Researcher: The surface in question belongs to a Peptidase M15A C-terminal domain-containing protein from Jonquetella, where an antibody Fv covers one helix and its neighbouring loops.

Target: MTLVISDGMSKSAALAVSPACPCCGLDLTAPELDAAVKKLWERVGPLRITSGTRCPSHNRAVGGVPRSRHLRGRAVDVAADSGLLRAICRAAEECGFNQILPYQEKGYVHLGV

Starting Fv: VH: QVQLQESGPGLVAPSQSLSITCTVSGFSLTSSVVNWVRQPPGKGLEWLGMIFGLGNTAYNSALKSRLSISKDNSKSQVFLKMNSLHTDDTARYYCARVENWTMGYWGQGTTLTVSS VL: DIVLTQSPASLSASVGETVTITCRASGNIGTRLAWYQQKQGKSPQLLVYYTFLLEDGVPSRFSGSGSGTQYSLKINSLQPEDFGSYYCQHASGSTTTFGGGTKLEIK

Predicted structure:
Amino acid sequence: MTLVISDGMSKSAALAVSPACPCCGLDLTAPELDAAVKKLWERVGPLRITSGTRCPSHNRAVGGVPRSRHLRGRAVDVAADSGLLRAICRAAEECGFNQILPYQEKGYVHLGV
Amino acid sequence: QVQLQESGPGLVAPSQSLSITCTVSGFSLTSSVVNWVRQPPGKGLEWLGMIFGLGNTAYNSALKSRLSISKDNSKSQVFLKMNSLHTDDTARYYCARVENWTMGYWGQGTTLTVSS
Amino acid sequence: DIVLTQSPASLSASVGETVTITCRASGNIGTRLAWYQQKQGKSPQLLVYYTFLLEDGVPSRFSGSGSGTQYSLKINSLQPEDFGSYYCQHASGSTTTFGGGTKLEIK
């Protein structure tokens, strides 16, 4: 099952904006992640969030590391073209993200809190 | 204190263009979202579009070909332009600050009448 | 795009009654549903956001509920100041849409 998540983000508490795990629906989105994503949206506009919470089996299936912040609802992957990707990375520093891992050639950035 | 105030021409002829200015205070346009919303007399609210901190925009798809939203961060102003006006564009036009995906702060609105 | 259908379009009620206004979404919108009150000649005012959270200063007789595609605003023990129009709103992050409105009138 493949979820394409655009702006219809949300899960867990009323404030969640990050997608649940696509294979089982697990959603552990932390309040800090939710707040950071909202601030990022206010600065840069619509976000194409391709990954949020991952269960252990899904994390392995997509090649995630064993201690990925996705496993605890503390990370999102955001897809963007190269120009927008640079803007996202810059804005993310001001939004409360402390883990910013751009994958320029793959067209996304991993953002963690 | 967050405030928004709209100003516009009041009366405009059909086929001409509208320009409305939203002047804001109490928050920065570089990190905030502003919506434009209109309300025809006796009718409901219609979202027109919004502008983000970076200056990129999103529009109501039905009106997109006629709308332009821009801003001047240094003047704390947001601009709404609409071309090819019809009498159906007669409405009260509001700007509002977005917070938590909703609009807690609205201007008082400015009325535009499109008439021959 | 998401379409919000409010019902009823108009409603008459007496002070002290309890009323419920509904908003149906054309697709699943999660928790990002808000309610606004607009009194005659005034700007809209936010009442409820995230489906059930009250904006500061909103009386506890207002409550929101719903999930998926069905949402409600309930007003317990109507007061004279509650008469006016009510709108639901959803924001997808790239678009915003309003319901058609419900006019609440004194009986």
């Amino acid at each position: 099952m493949t979820l394409v998540i655009s702006d219809g983000m949300s899960k867990s508490a009323a404030l969640a904006v990050s997608p649940a795990c696509p294979c089982c629906g697990l959603d552990l989105t932390a309040p800090e992640l939710d707040a950071a994503v909202k601030k990022l949206w206010e600065r840069v506009g619509p976000l194409r969030i391709t990954s949020g919470t991952r269960c252990p089996s899904h994390n392995r299936a997509v090649g995630g590391v064993p201690r990925s912040r996705h496993l605890r609802g503390r990370a999102v992957d955001v897809a963007a073209d190269s120009g927008l990707l640079r803007a996202i990375c810059r804005a993310a520093e001001e939004c409360g993200f402390n883990q910013i891992l751009p994958y320029q050639e793959k067209g996304y950035v991993h953002l963690g809190v | 204190q967050v405030q928004l105030q709209e100003s516009g021409p009041g009366l405009v002829a059909p086929s001409q263009s509208l320009s409305i200015t939203c002047t804001v205070s109490g928050f920065s346009l570089t990190s905030s979202v502003v919506n434009w919303v209109r309300q025809p007399p006796g009718k409901g609210l219609e979202w027109l579009g919004m502008i983000f901190g970076l200056g990129n925009t999103a529009y109501n798809s039905a009106l997109k070909s006629r709308l332009s939203i821009s801003k001047d961060n240094s003047k704390s102003q947001v601009f709404l332009k609409m071309n090819s006006l019809h009498t159906d564009d007669t409405a009260r036009y509001y700007c509002a600050r977005v917070e938590n995906w909703t609009m807690g702060y609205w201007g008082q609105g400015t009325t535009l009448t499109v008439s021959s | 795009d998401i379409v919000l259908t409010q019902s009823p379009a108009s409603l008459s009620a007496s002070v002290g009654e309890t009323v419920t206004i509904t908003c149906r979404a054309s697709g699943n919108i999660g928790t990002r549903l808000a309610w606004y009150q607009q009194k005659q000649g005034k700007s809209p005012q936010l009442l409820v956001y995230y489906t059930f959270l009250l904006e500061d200063g909103v009386p506890s007789r207002f409550s929101g509920s719903g999930s998926g595609t069905q949402y409600s605003l309930k007003i317990n023990s109507l007061q004279p100041e509650d008469f006016g129009s009510y709108y639901c709103q959803h924001a997808s992050g790239s678009t915003t849409t309003f319901g058609g409105g419900t006019k609440l009138e004194i009986k």

Modeller: Numbering sequentially along each chain, the target helix presents Lys38, Trp41, Glu42, Arg43 and Val44, followed by loop residues Gly45 and Pro46. VH covers most of this, while VL also reaches Ala14 and Leu15. Residues labelled VH or VL are the antibody's, and the rest are the target's. All structures and outcomes here are computed, with no laboratory measurement.

Researcher: In which direction does VH p.Ser32Tyr + VL p.Ser92Gly push predicted binding?

Modeller: Downward. VH Ser32 grazes Glu42, whereas the tyrosine finds no stable contact, and VL position 92 has none either way. The pose moves, but the contacts do little to explain the loss.

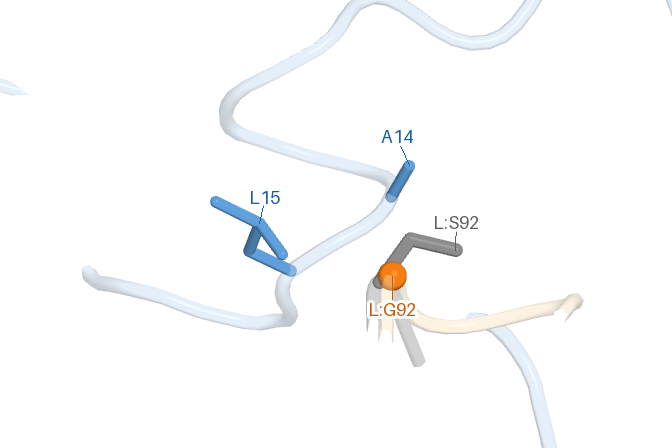
VL p.Ser92Gly near Ala14 and Leu15, with the old binder laid onto the new pose (old side chain gray, new orange, target blue). Dashes in these pictures mark polar contacts in a single prediction; the discussion ignores those that don't recur across predictions.

Researcher: Would VH p.Ser31Asn + VH p.Phe52Asp + VL p.Ser92Arg count as affinity-maturing?

Modeller: No, predicted affinity erodes sharply, and no reliable pose emerges. In the starting design, VH Ser31 rests against Arg43 and VH Phe52 against Trp41, Gly45 and Pro46. A charged aspartate probably suits that nonpolar patch poorly, though three replacements arrive together.

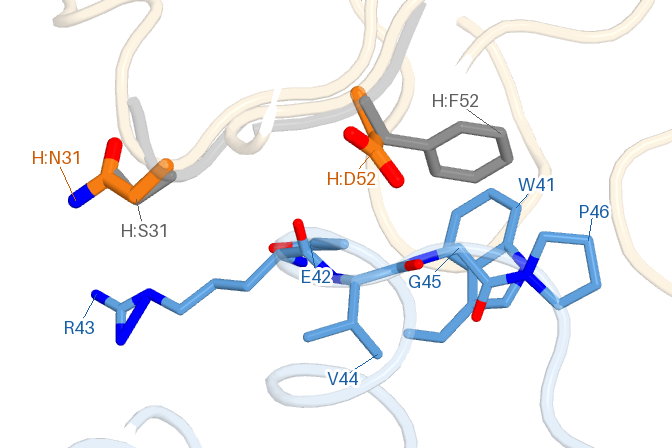
VH p.Phe52Asp + VH p.Ser31Asn laid onto the earlier pose, beside Trp41 through Pro46.

Researcher: Give me a call on VH p.Gly53Tyr: keep, cut, or indifferent?

Modeller: Cut; predicted binding is far worse, with no trustworthy pose. VH Gly53 hydrogen-bonds backbone to backbone with Glu42 and Arg43. Such a close approach may leave no room for a ring.

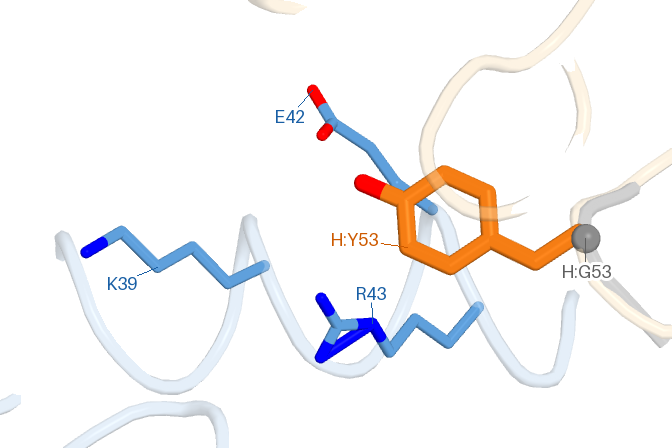
VH p.Gly53Tyr laid onto the earlier pose, with Lys39, Glu42 and Arg43.

Researcher: With VL p.Ser92Tyr, would binding suffer?

Modeller: No, it is expected to hold about steady. Neither residue makes a lasting contact. The pose shifts and VL Arg32 meets Val17, but the starting design remains the current lead.

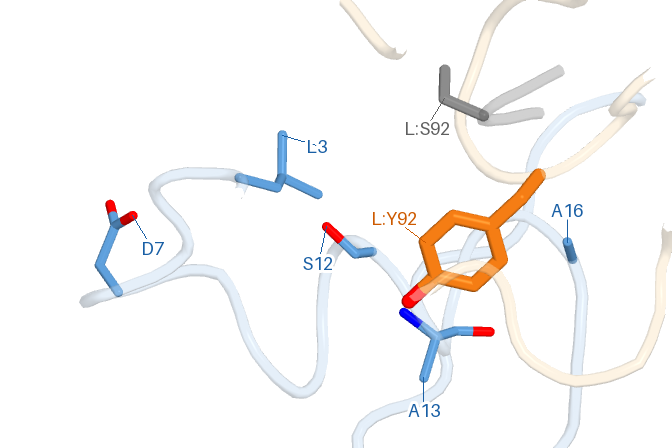
VL p.Ser92Tyr, with Leu3, Asp7, Ser12, Ala13 and Ala16.

Researcher: Which way does VH p.Phe52Leu push binding?

Modeller: Steeply downward in the prediction, leaving no dependable pose. This isolates VH position 52. Leucine is still hydrophobic, so the patch of Trp41, Gly45 and Pro46 seems to need the broad, flat face of a ring.

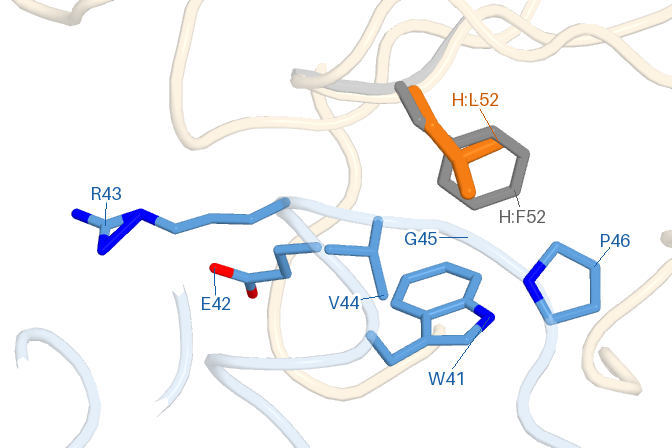
VH p.Phe52Leu laid onto the earlier pose, beside Trp41 through Pro46.

Researcher: Is VH p.Gly53Lys an affinity-maturing replacement?

Modeller: No, computed affinity falls a long way, and the pose is uncertain. Lysine might seem a good partner for Glu42, yet it fares like tyrosine. The backbone pairing probably depends on glycine's small size or conformational freedom.

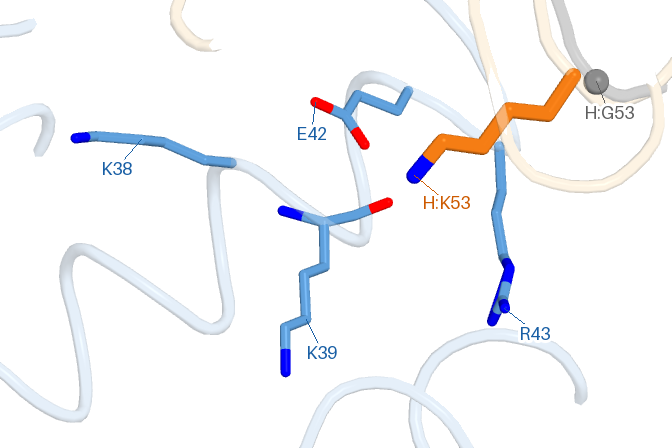
VH p.Gly53Lys laid onto the earlier pose, with Lys38, Lys39, Glu42 and Arg43.

Researcher: Keep, cut, or indifferent on VL p.Phe52Tyr + VL p.Ser92Gly?

Modeller: Keep; predicted binding improves, making this the current lead. VL Tyr52 lies against Ala14 just as phenylalanine does, and VL Gly92 has no stable partner. The pose adjusts, and VH Asn100 gains a hydrogen bond to Lys38. That may be the benefit, but neither replacement can be credited alone.

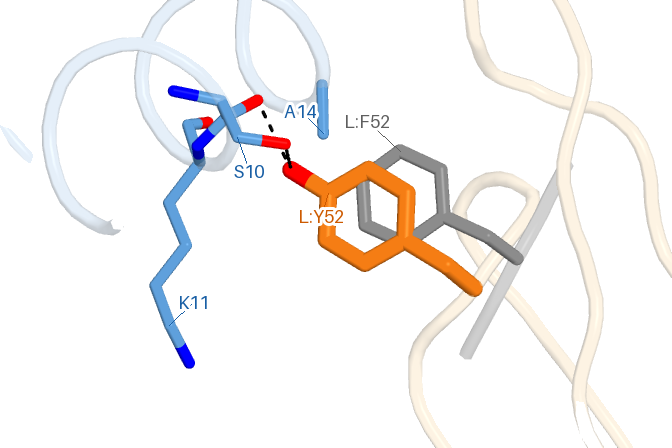
VL p.Phe52Tyr, with Ser10, Lys11 and Ala14.

Researcher: Would binding suffer under VH p.Ser31Lys + VH p.Val33Ala + VH p.Phe52Tyr + VL p.Arg32Glu?

Modeller: No, it is predicted to improve, and all four carry forward. VH Lys31 keeps the serine's contact with Arg43, despite their like charges, and adds a salt bridge to Glu94. VL position 32 goes from brushing Val17 to bridging with Lys38, although Asp34 is close. VH Tyr52 retains the ring's contacts and adds Glu42, while VH Ala33 keeps Glu42 but loses Trp41.

As the pose shifts, VH Met50 and VH Val98 also leave Trp41, and VH Asn100 releases Lys38. VH Val98 now lies against Glu42, which hydrogen-bonds with the backbones of VH Asn100 and VH Trp101. Charge pairing at both flanks plausibly helps, but the gain belongs to the set.

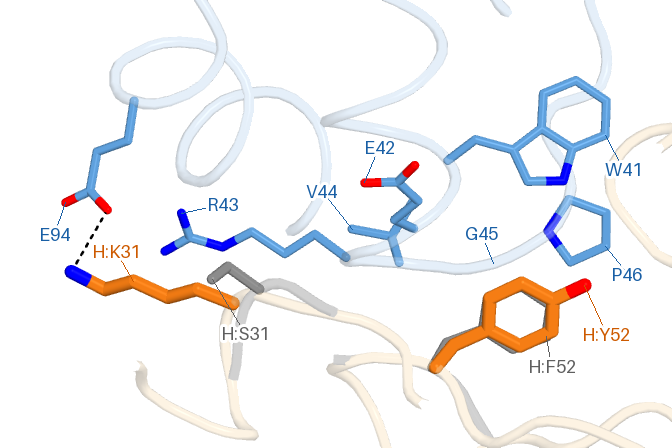
VH p.Phe52Tyr + VH p.Ser31Lys, with Trp41 through Pro46 and Glu94.

Researcher: Where does VH p.Thr30Trp + VH p.Tyr52Asn + VL p.Gly30Met send binding?

Modeller: Far downward by prediction, without a credible pose. In the current lead, VH Thr30 only skims Arg43 and VL Gly30 has no steady contact. Losing the VH Tyr52 ring is the likeliest cause, consistent with the aspartate and leucine results, though the two bulkier residues may contribute.

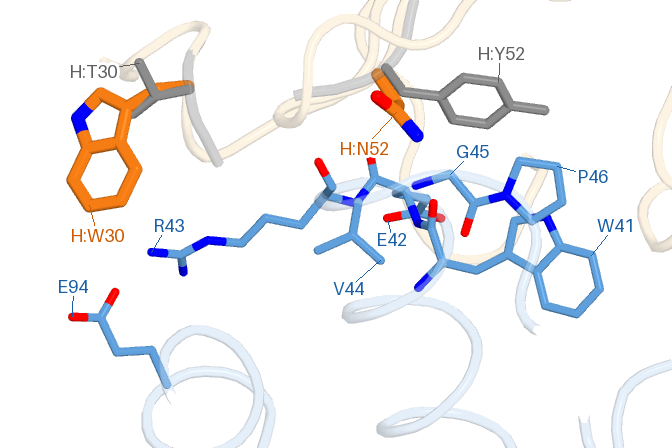
VH p.Tyr52Asn + VH p.Thr30Trp laid onto the earlier pose, with Trp41 through Pro46 and Glu94.

Researcher: Does VH p.Lys31His + VH p.Val98Tyr + VL p.Tyr50His mature affinity?

Modeller: No, modelled affinity erodes. VH His31 stays against Arg43 but loses the Glu94 salt bridge. VH Tyr98 still contacts Glu42, and VL His50 hydrogen-bonds to Asp34 and Lys38, where tyrosine engages only Asp34. Elsewhere, VH Trp101 loses Glu42 and VL Gly93 loses its backbone bond to Trp41. These losses appear to outweigh the new bond.

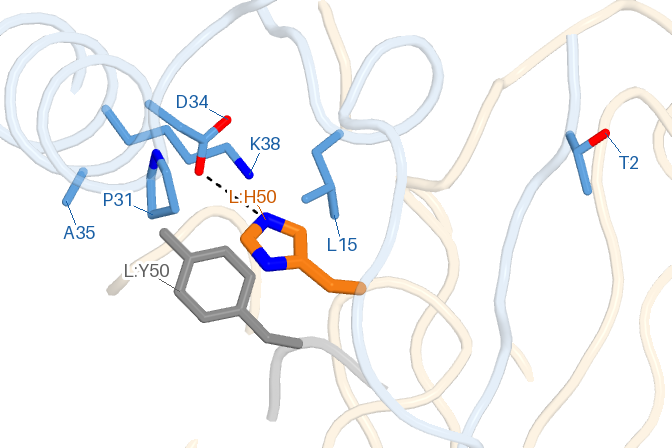
VL p.Tyr50His, with target residues including Asp34, Ala35 and Lys38.

Researcher: What is your call on VH p.Asn56Lys + VL p.Gly92Asn + VL p.Thr95Ser?

Modeller: Keep; computed binding improves, and this candidate becomes the current lead. VH position 56 trades a hydrogen bond to the Val44 backbone for light contact with Val44, Gly45 and Pro46. VL Asn92 newly brushes Leu15 and Trp41, while VL position 95 stays unengaged. The pose moves, and these faint contacts do not clearly account for the gain.

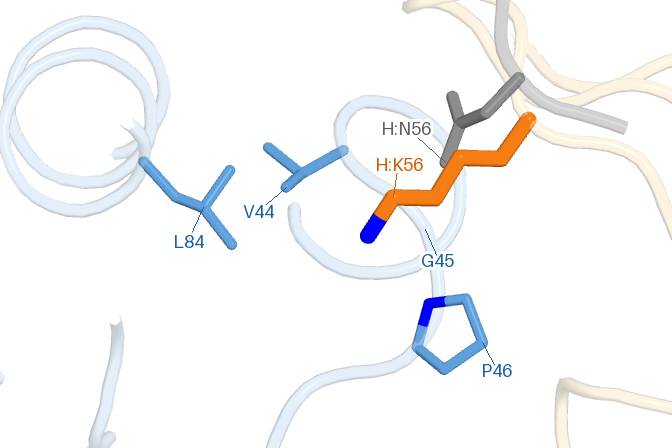
VH p.Asn56Lys, with Val44, Gly45, Pro46 and Leu84.

Researcher: Would VH p.Lys31Arg + VH p.Leu54Ile + VL p.Thr31Leu + VL p.Asn92Lys hurt binding?

Modeller: Yes, it is predicted to suffer. VH Arg31 preserves the Glu94 bridge, with its charge near Arg43, and VH Ile54 preserves the backbone bond to Arg43 and the contact with Val44. VL position 31 loses its light touch on Leu3, as does VL position 92 on Leu15 and Trp41. Such small differences identify no single cause.

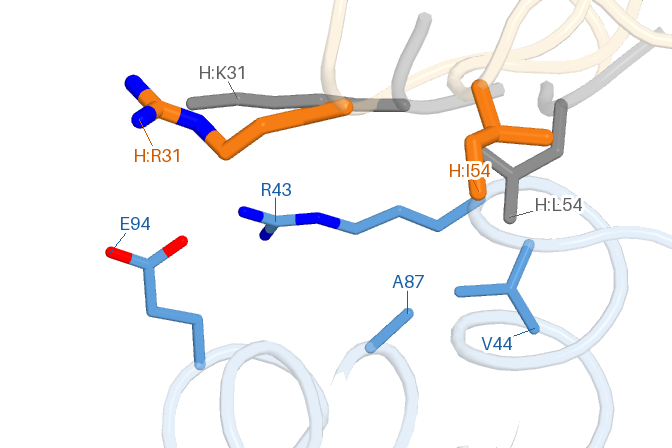
VH p.Leu54Ile + VH p.Lys31Arg, with Arg43, Val44, Ala87 and Glu94.

Researcher: In which direction does VL p.Tyr50Gln move binding?

Modeller: Upward in the prediction, so it joins the current lead. Here the tyrosine merely rests against Asp34, whereas glutamine hydrogen-bonds to it as the pose adjusts. A flexible amide may meet that carboxylate more easily than a rigid ring. Histidine also bonds to Asp34, but its accompanying replacements prevent a fair comparison.

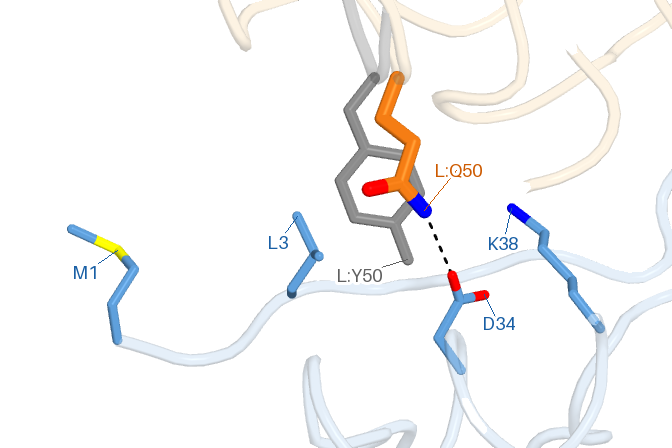
VL p.Tyr50Gln, with Met1, Leu3, Asp34 and Lys38.

Researcher: Would you consider VH p.Thr30Ala affinity-maturing?

Modeller: No, predicted affinity stays about flat, and the current lead keeps threonine. Both residues only graze Arg43, suggesting that the threonine's hydroxyl adds little.

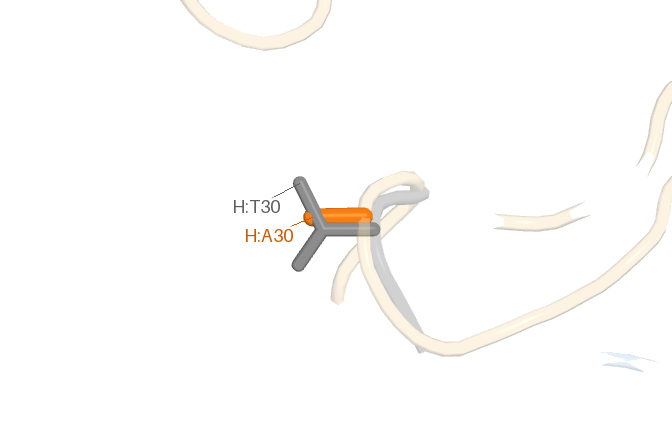
VH p.Thr30Ala, with no target residue close enough to be drawn.

Researcher: And VH p.Ala33Tyr + VL p.Gly93Met: keep, cut, or indifferent?

Modeller: Cut; predicted binding is much worse, and no convincing pose forms. VH Ala33 sits against Glu42, and the VL Gly93 backbone hydrogen-bonds to Trp41. Bulk at either could crowd the helix, but this pair cannot show which matters.

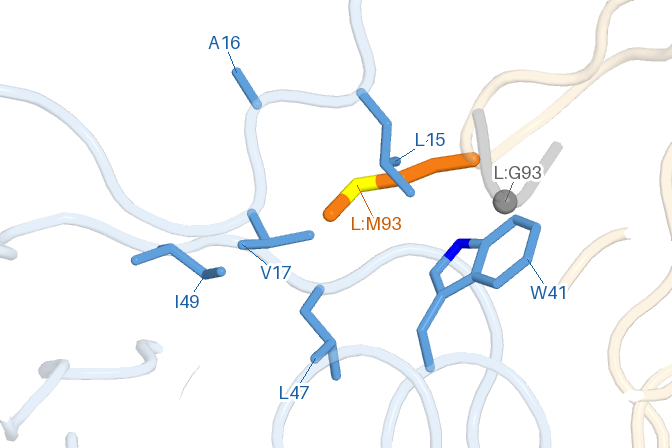
VL p.Gly93Met, with target residues including Leu15, Val17 and Trp41.

Researcher: Which candidate is best overall?

Modeller: The one completed by VL p.Tyr50Gln, with a confidently modelled interface and far better predicted binding than the start. It also carries VH Lys31, Ala33, Tyr52 and Lys56, and VL Glu32, Tyr52, Asn92 and Ser95.

Final Fv: VH: QVQLQESGPGLVAPSQSLSITCTVSGFSLTKSAVNWVRQPPGKGLEWLGMIYGLGKTAYNSALKSRLSISKDNSKSQVFLKMNSLHTDDTARYYCARVENWTMGYWGQGTTLTVSS VL: DIVLTQSPASLSASVGETVTITCRASGNIGTELAWYQQKQGKSPQLLVYQTYLLEDGVPSRFSGSGSGTQYSLKINSLQPEDFGSYYCQHANGSSTTFGGGTKLEIK

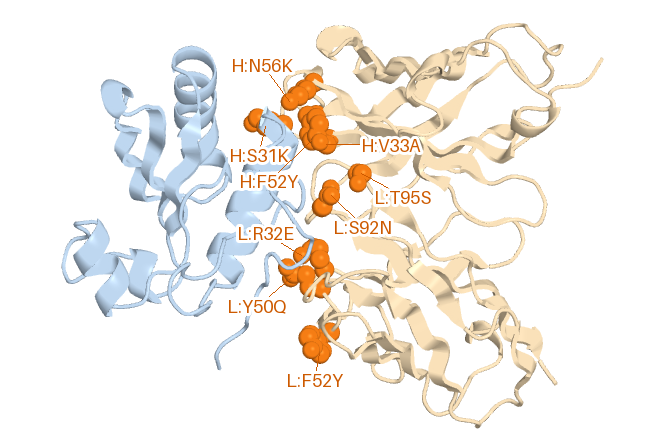
The final complex, with the target pale blue, the binder pale orange and side chains that differ from the start as orange spheres.

Researcher: What does this target want from a binder?

Modeller: At the centre, the predictions favor an aromatic ring at VH position 52 over Trp41, Gly45 and Pro46, and glycine at VH position 53 for backbone pairing with Glu42 and Arg43. Single replacements support both. VH Leu54 extends that pairing and covers Val44, VH Lys56 leans on Pro46, and VH Trp101 spans Val17, Lys38, Trp41 and Glu42, although that tryptophan is never varied.

At the edges, they favor a hydrogen-bonding glutamine at VL position 50 for Asp34. On evidence from combined replacements, they also favor lysine at VH position 31 for Glu94, glutamate at VL position 32 for Lys38, and small residues at VH position 33 and VL position 93. They disfavor removing the central ring or adding bulk where the antibody's backbone meets the helix.